# A nanobody against a DUF4404 family protein

The target, a DUF4404 family protein from a Betaproteobacteria bacterium: MSEPQNSASTGSERKVDLREVERLVTAIEDDLAKVRSGSADVQALRDEVDSLKQLLDSGATTHEPVHDRLRSLHGLLDTLVDDAIQGARYVAEIGRMLGM

The starting nanobody: QVQLVESGGGLVQAGGSLRLSCAASGFTSPPLLMRWYRQAPGKEREWVAAISAISGRTYYADSVKGRFTISRDNAKNTVYLQMNSLKPEDTAVYYCNVIALDGGGHGVNYWGQGTQVTVSA

Predicted complex (target, then binder):
């Protein structure tokens, strides 16, 4: 089977490893589940992670929509997260995936 | 340059309604999350409502649930806060906040200047 990640887009296209994205999403989801009382920020993060999971699960598996959602999640984590879920670590991981 | 301009504040009697607007311009990438905060004299700024540009989901502080509605108009790049059944304790300066990426791909909070809402008994 040829790669399901076929993103033969032109230009300086960056590809993300969808398996690595799924691992990351699971890790963030697990950390957010440990927060007992959600501030509005934590609640928004949970919902945005769920949205990314739904994209991955939908079978719409081109890399460009996932790349865009990762960039968005990166921006939210970079600005919303403080001490509760080690946001700096996830920001660094996503940045590496996106070539930042 | 990113600008957020709030409008629609004013003086209103308890039980009344106001609609706040936040016009956004100058972003290099689409907003990610748009929020309203408020600050009453002598108090810390508190979150009121949010809408995700990604999912469209809305979120509210318990103190305003059922009375306030956040919405957006993508064509006008504008966020609204419809405030119904206003109470004197809603008196505050209301601030628009937007999270978006800057030119380097970093998440940044942008703030408006605020609009005064005063609710008289």
């Amino acid at each position: 089977m040829s790669e399901p990640q076929n993103s033969a887009s032109t230009g300086s296209e960056r590809k993300v490893d969808l398996r690595e994205v799924e691992r990351l999403v699971t890790a963030i989801e697990d950390d957010l589940a440990k927060v007992r009382s959600g501030s509005a920020d934590v609640q928004a993060l949970r919902d945005e992670v769920d949205s990314l999971k739904q994209l991955l699960d939908s079978g719409a598996t081109t890399h460009e929509p996932v790349h865009d959602r990762l960039r968005s999640l990166h921006g939210l984590l970079d600005t919303l997260v403080d001490d509760a879920i080690q946001g700096a670590r996830y920001v660094a991981e996503i940045g590496r995936m996106l070539g930042m | 340059q990113v600008q957020l301009v709030e409008s629609g504040g004013g003086l209103v009697q308890a039980g009344g309604s106001l609609r706040l607007s936040c016009a956004a311009s100058g972003f290099t990438s689409p907003p990610l999350l748009m929020r309203w905060y408020r600050q009453a004299p002598g108090k810390e700024r508190e979150w009121v409502a949010a809408i995700s540009a990604i999912s469209g989901r809305t979120y509210y502080a318990d103190s305003v649930k059922g009375r306030f509605t956040i919405s957006r108009d993508n064509a006008k790049n504008t966020v609204y806060l419809q405030m119904n059944s206003l109470k004197p304790e809603d008196t505050a300066v209301y601030y628009c906040n937007v999270i978006a990426l800057d030119g380097g791909g970093h998440g940044v909070n942008y703030w408006g200047q605020g609009t005064q809402v005063t609710v008289s008994a």

The site is mostly helical. One stretch of the target, Ala40 to Ser51, mixes small side chains with acidic ones. Another, Arg69 to Thr79, presents arginines alongside a hydrophobic patch at Leu76. Numbering runs sequentially along each chain, without an antibody scheme.

All structures and outcomes here are computed rather than measured, with binding changes taken from a structure prediction model's score for each variant's interface. Each design is built on and compared with the working design, the best so far.

## The CDR2 face and the sides of CDR3

The first replacement, Ile54Tyr in CDR2, is superior by the score. Isoleucine lies against the target's Arg69, while tyrosine keeps that contact and also reaches Ser51. The longer, flat side chain probably helps by spanning the two helical stretches. Tyr54 joins the working design.

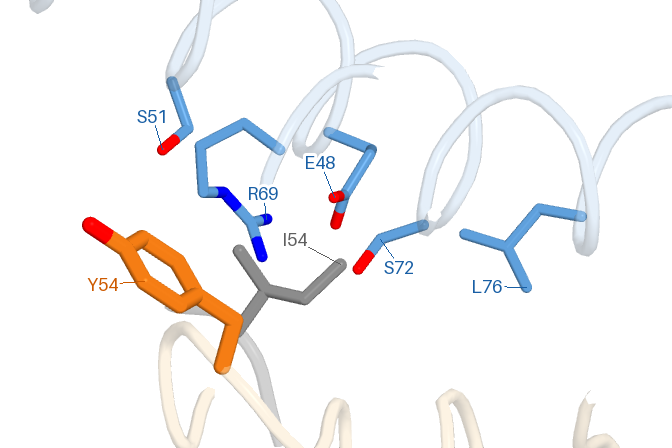
Ile54Tyr near the target's Ser51 and Arg69, with the old side chain gray, the new one orange and target residues blue. In every panel, a dashed line is a polar contact in that particular model; the description keeps to bonds found in a majority of the models.

With Leu101Ile in CDR3, the modelled interaction gets weaker. Leucine rests on the target's Arg71, but the isoleucine variant cannot be placed reliably. The two residues are isomers, so branching nearer the backbone may be the difficulty.

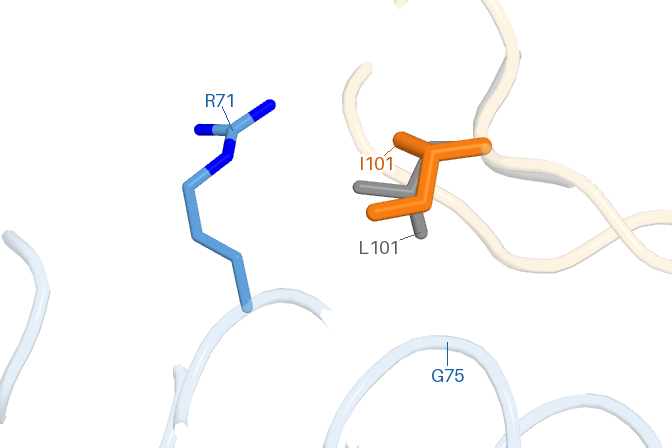
Leu101Ile beside the target's Arg71 and Gly75.

Tyr59Ala in CDR2 is far inferior by the score. Tyrosine covers the target's Gln43 and Asp47 and hydrogen-bonds to the latter. Alanine has neither ring nor hydroxyl, which plausibly explains why the binding mode becomes uncertain.

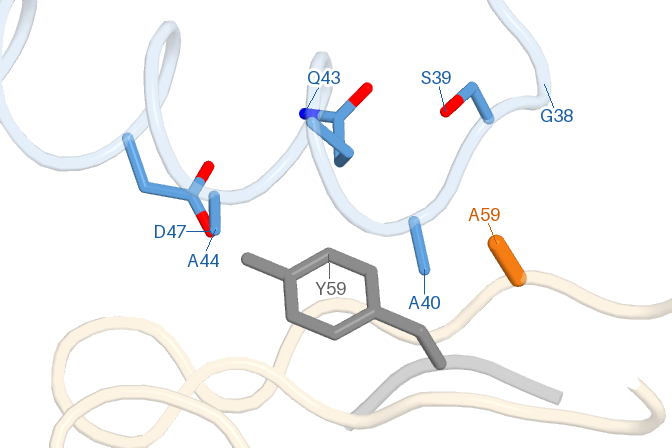
Tyr59Ala near the target's Gln43, Ala44 and Asp47.

Tyr54Gly makes the modelled interaction much weaker, and no dependable complex emerges. Glycine removes the side chain touching the target's Ser51 and Arg69, and may also loosen CDR2.

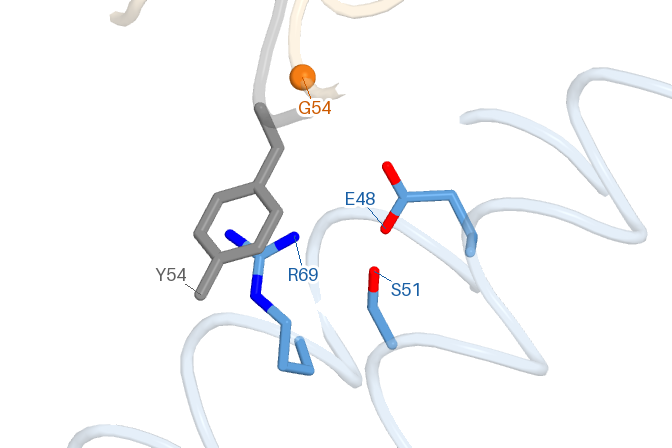
Tyr54Gly with the target's Glu48, Ser51 and Arg69.

Arg57His, also in CDR2, is about level by the score. Arginine's salt bridge to the target's Asp47 gives way to a hydrogen bond from histidine, and the binder's Val108 loses a backbone hydrogen bond to Thr79. A polar partner for Asp47 may be enough here, even without a full charge. The working design keeps Arg57.

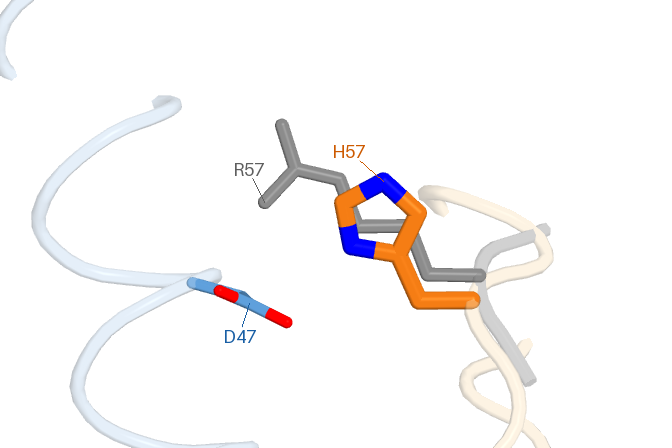
Arg57His facing the target's Asp47.

Under Leu101Phe, the modelled interaction gets much weaker. Leucine's contact with the target's Arg71 has no trustworthy counterpart in the variant. With both an isomer and a larger ring faring worse, this position seems sensitive to shape as well as hydrophobicity.

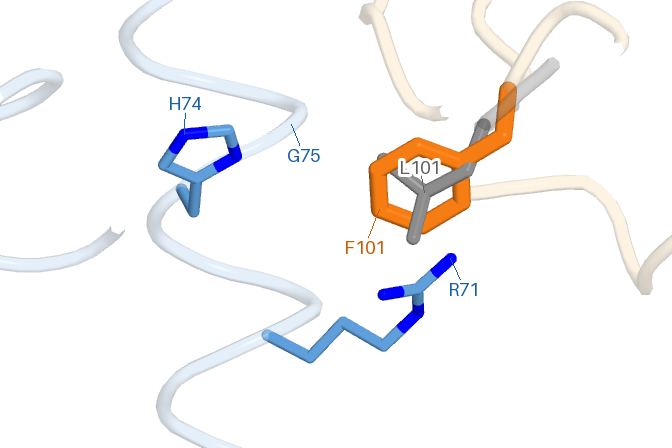
Leu101Phe near the target's Arg71, His74 and Gly75.

Ile99Thr in CDR3 is far inferior by the score, and its placement is unresolved. Isoleucine nestles against the target's Leu76, Thr79 and Leu80. Threonine is shorter and brings a hydroxyl, probably a poor match for this largely nonpolar surface.

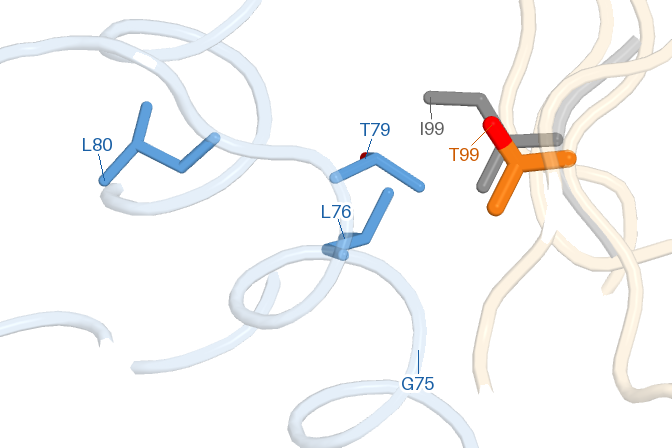
Ile99Thr beside the target's Leu76, Thr79 and Leu80.

## Across the CDR loops

Combining Tyr54Thr with Leu101Ile makes the modelled interaction much weaker. The original residues touch the target's Ser51, Arg69 and Arg71, whereas the variant has no clear arrangement. Leu101Ile alone costs less, suggesting that the short threonine adds to the loss.

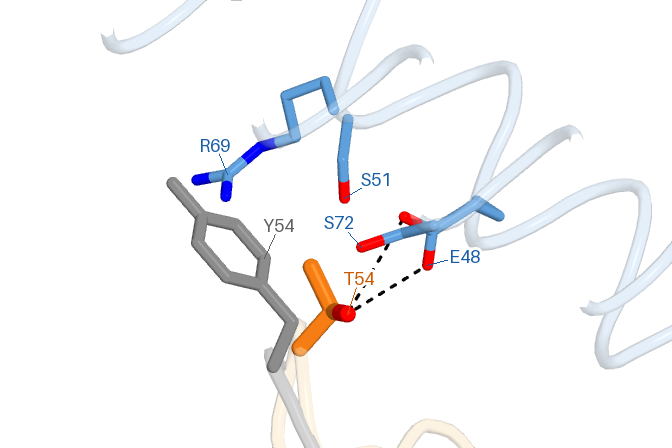
Tyr54Thr near the target's Ser51, Arg69 and Ser72.

The design carrying Leu32Met in CDR1 and Arg57Leu is far inferior by the score, with no reliable docking. Leu32 sits on the target's Ser72, Gly75 and Leu76, where a more flexible methionine may fit less snugly. Leucine at binder position 57 cannot offer Asp47 the polar contact that arginine or histidine does. Either replacement could be responsible.

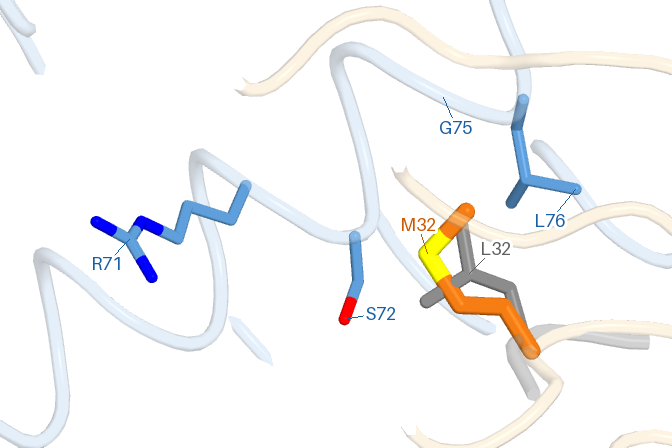
Leu32Met with the target's Ser72, Gly75 and Leu76.

## The CDR3 backbone

Gly107Gln makes the modelled interaction much weaker. Glycine's backbone hydrogen-bonds to the target's Asp78 and Thr79, but the glutamine variant yields no credible complex. A long side chain may obstruct that close approach.

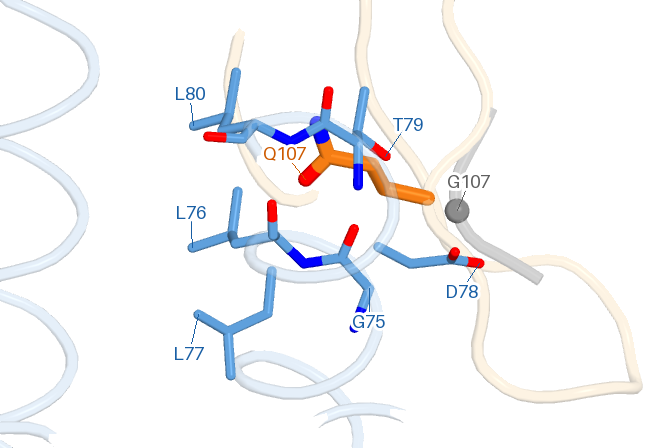
Gly107Gln laid onto the earlier design's pose, near the target's Asp78 and Thr79.

Gly107Thr is likewise far inferior by the score, leaving the fate of those hydrogen bonds unclear. Threonine is shorter than glutamine, but its branching restricts the backbone angles that glycine allows.

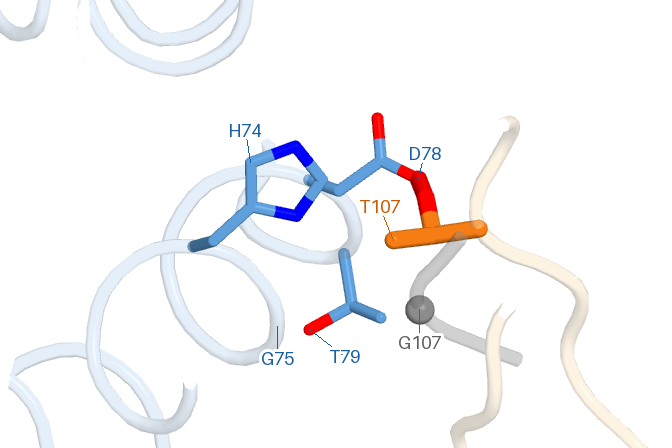
Gly107Thr beside the target's Gly75, Asp78 and Thr79.

With Gly107Leu, the modelled interaction is again much weaker and the geometry uncertain. Polar and nonpolar side chains fare alike, so the backbone contacts with the target's Asp78 and Thr79 probably depend on glycine's small size or flexibility.

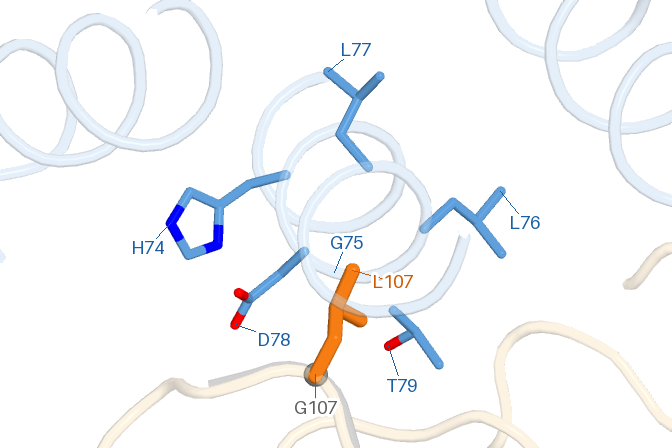
Gly107Leu laid onto the earlier design's pose, near the target's Gly75, Asp78 and Thr79.

## CDR1 and its neighbours

Arg35Asp in CDR1, together with Tyr54Asp, is far inferior by the score and cannot be positioned with confidence. Arg35 forms a salt bridge with the target's Asp41, which an aspartate would be expected to repel. Asp54 also gives up the ring that meets Ser51 and Arg69. The two effects cannot be separated.

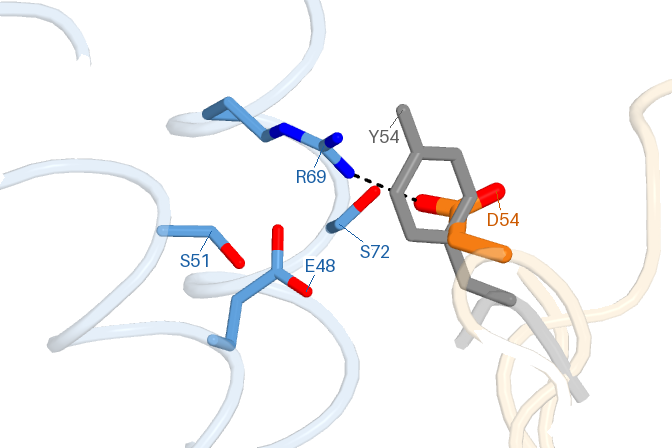
Tyr54Asp near the target's Glu48, Ser51 and Arg69.

Leu33Tyr in CDR1 makes the modelled interaction much stronger. Leucine touches only the target's Ala44. Tyrosine retains that contact, extends to Leu76 and Leu80, and hydrogen-bonds to Asp41. It appears to fill underused space, matching its ring to nonpolar surface and its hydroxyl to an acid.

Nearby, the binder's Tyr54 gains contacts with Asp68 and Ser72. Its Leu32 leaves Leu76, and its Gly107 and Val108 lose their backbone hydrogen bonds to Thr79. Tyr33 enters the working design alongside Tyr54.

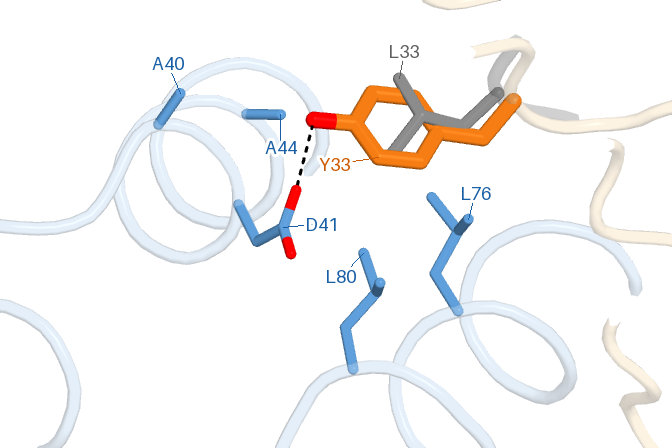
Leu33Tyr among the target's Asp41, Ala44, Leu76 and Leu80.

Pairing Tyr54Asp with His106Phe in CDR3 is far inferior by the score, and the model settles on no firm arrangement. Tyr54 now lies against the target's Asp68, Arg69 and Ser72, so aspartate would lose coverage and could be repelled by Asp68. His106 only grazes Asp78, and phenylalanine's share of the loss is unknown.

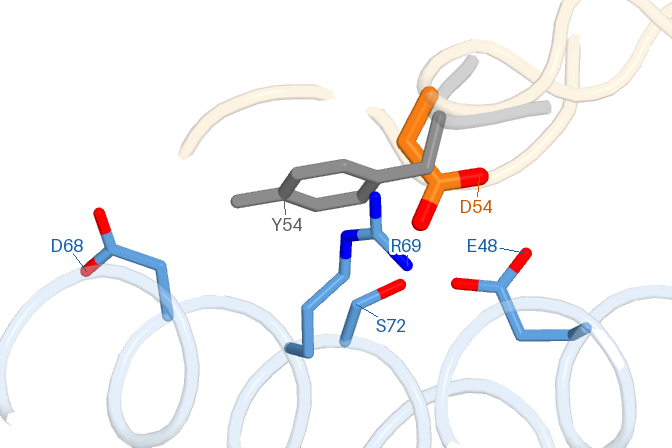
Tyr54Asp laid onto the earlier design's pose, near the target's Asp68, Arg69 and Ser72.

With Leu32Tyr, the modelled interaction gets much weaker and the complex is poorly defined. Leucine lies against the target's Ser72 and Gly75, where the helix backbone is close to the surface. There may be too little room for the ring that suits the neighbouring position.

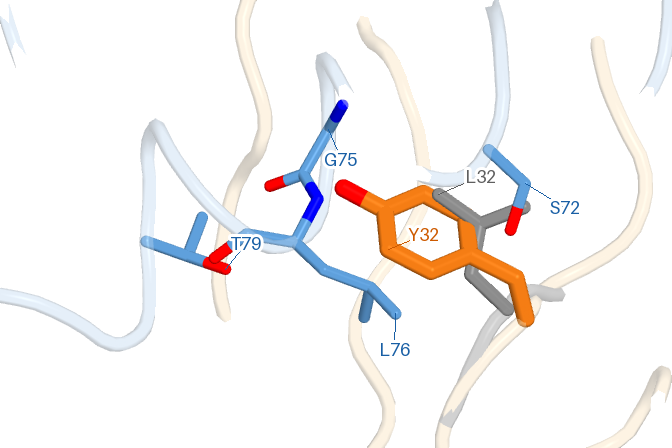
Leu32Tyr laid onto the earlier design's pose, beside the target's Ser72, Gly75 and Leu76.

## CDR2 and the CDR3 tip

Tyr59Trp combined with Gly105Ala in CDR3 is superior by the score. Tyr59 touches the target's Ala40, Gln43 and Ala44 and hydrogen-bonds to Asp47, whereas tryptophan lies on Gln43 and Asp47 without that bond. Ala105 keeps glycine's backbone hydrogen bond to the target's His74, adds packing against His74 and Met100, and bonds backbone to backbone with Gly75.

The binder also shifts. Its Tyr33 trades the hydrogen bond to Asp41 for bonds to Asp47 and the backbone of Ala44, while its Leu32 leaves Gly75 and its Tyr54 leaves Asp68. The gain could come from either replacement or from the resettling they produce together. Both are carried forward.

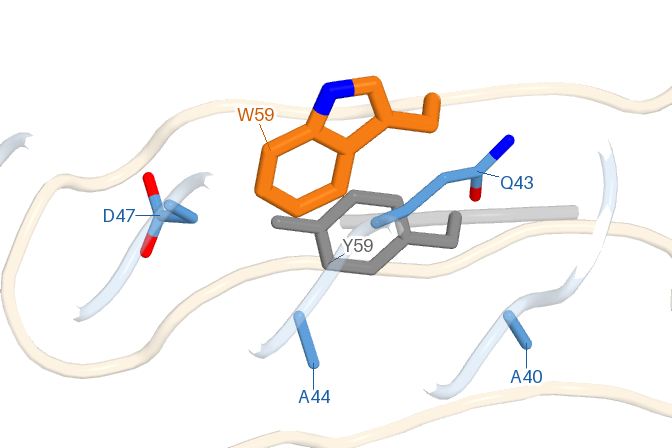
Tyr59Trp near the target's Ala40, Gln43, Ala44 and Asp47.

## The whole interface

The best design carries Leu33Tyr, Ile54Tyr, Tyr59Trp and Gly105Ala. It is far superior to the start by the score, and its interface is predicted with confidence.

Its sequence: QVQLVESGGGLVQAGGSLRLSCAASGFTSPPLYMRWYRQAPGKEREWVAAISAYSGRTWYADSVKGRFTISRDNAKNTVYLQMNSLKPEDTAVYYCNVIALDGGAHGVNYWGQGTQVTVSA

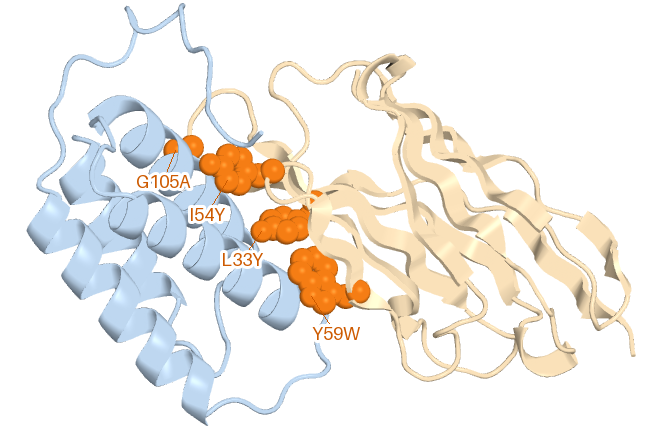
The final complex, with the target pale blue, the binder pale orange and side chains that differ from the start as orange spheres.

## What this target wants

The predictions favor aromatic side chains at binder positions 33, 54 and 59. In the final model, Tyr33 spans the target's Ala44 and Leu76 and hydrogen-bonds to Asp47 and Glu48. Tyr54 links Ser51 and Arg69, and Trp59 covers Gln43 and Asp47.

The target's acidic stretch appears to want positive charges or hydrogen-bond donors. The binder's Arg35 pairs with Asp41, its Arg57 pairs with Asp47 and Asp50, and its Ser52 and Ser55 bond to Asp47. Histidine serves about equally well at 57 where it is tried.

Along the other helical stretch, the predictions favor leucine at binder positions 32 and 101 and isoleucine at 99, although Ile99 is not among the final contacts. CDR3 approaches closely through its backbone, with a small residue at 105 and glycine at 107.

The predictions argue against stripping the rings from 54 or 59, placing rings at 32 or 101, putting threonine at 99, or adding bulk at 107. Aspartate at 35 or 54 and leucine at 57 also look unfavorable, though each is seen only in combination with another replacement.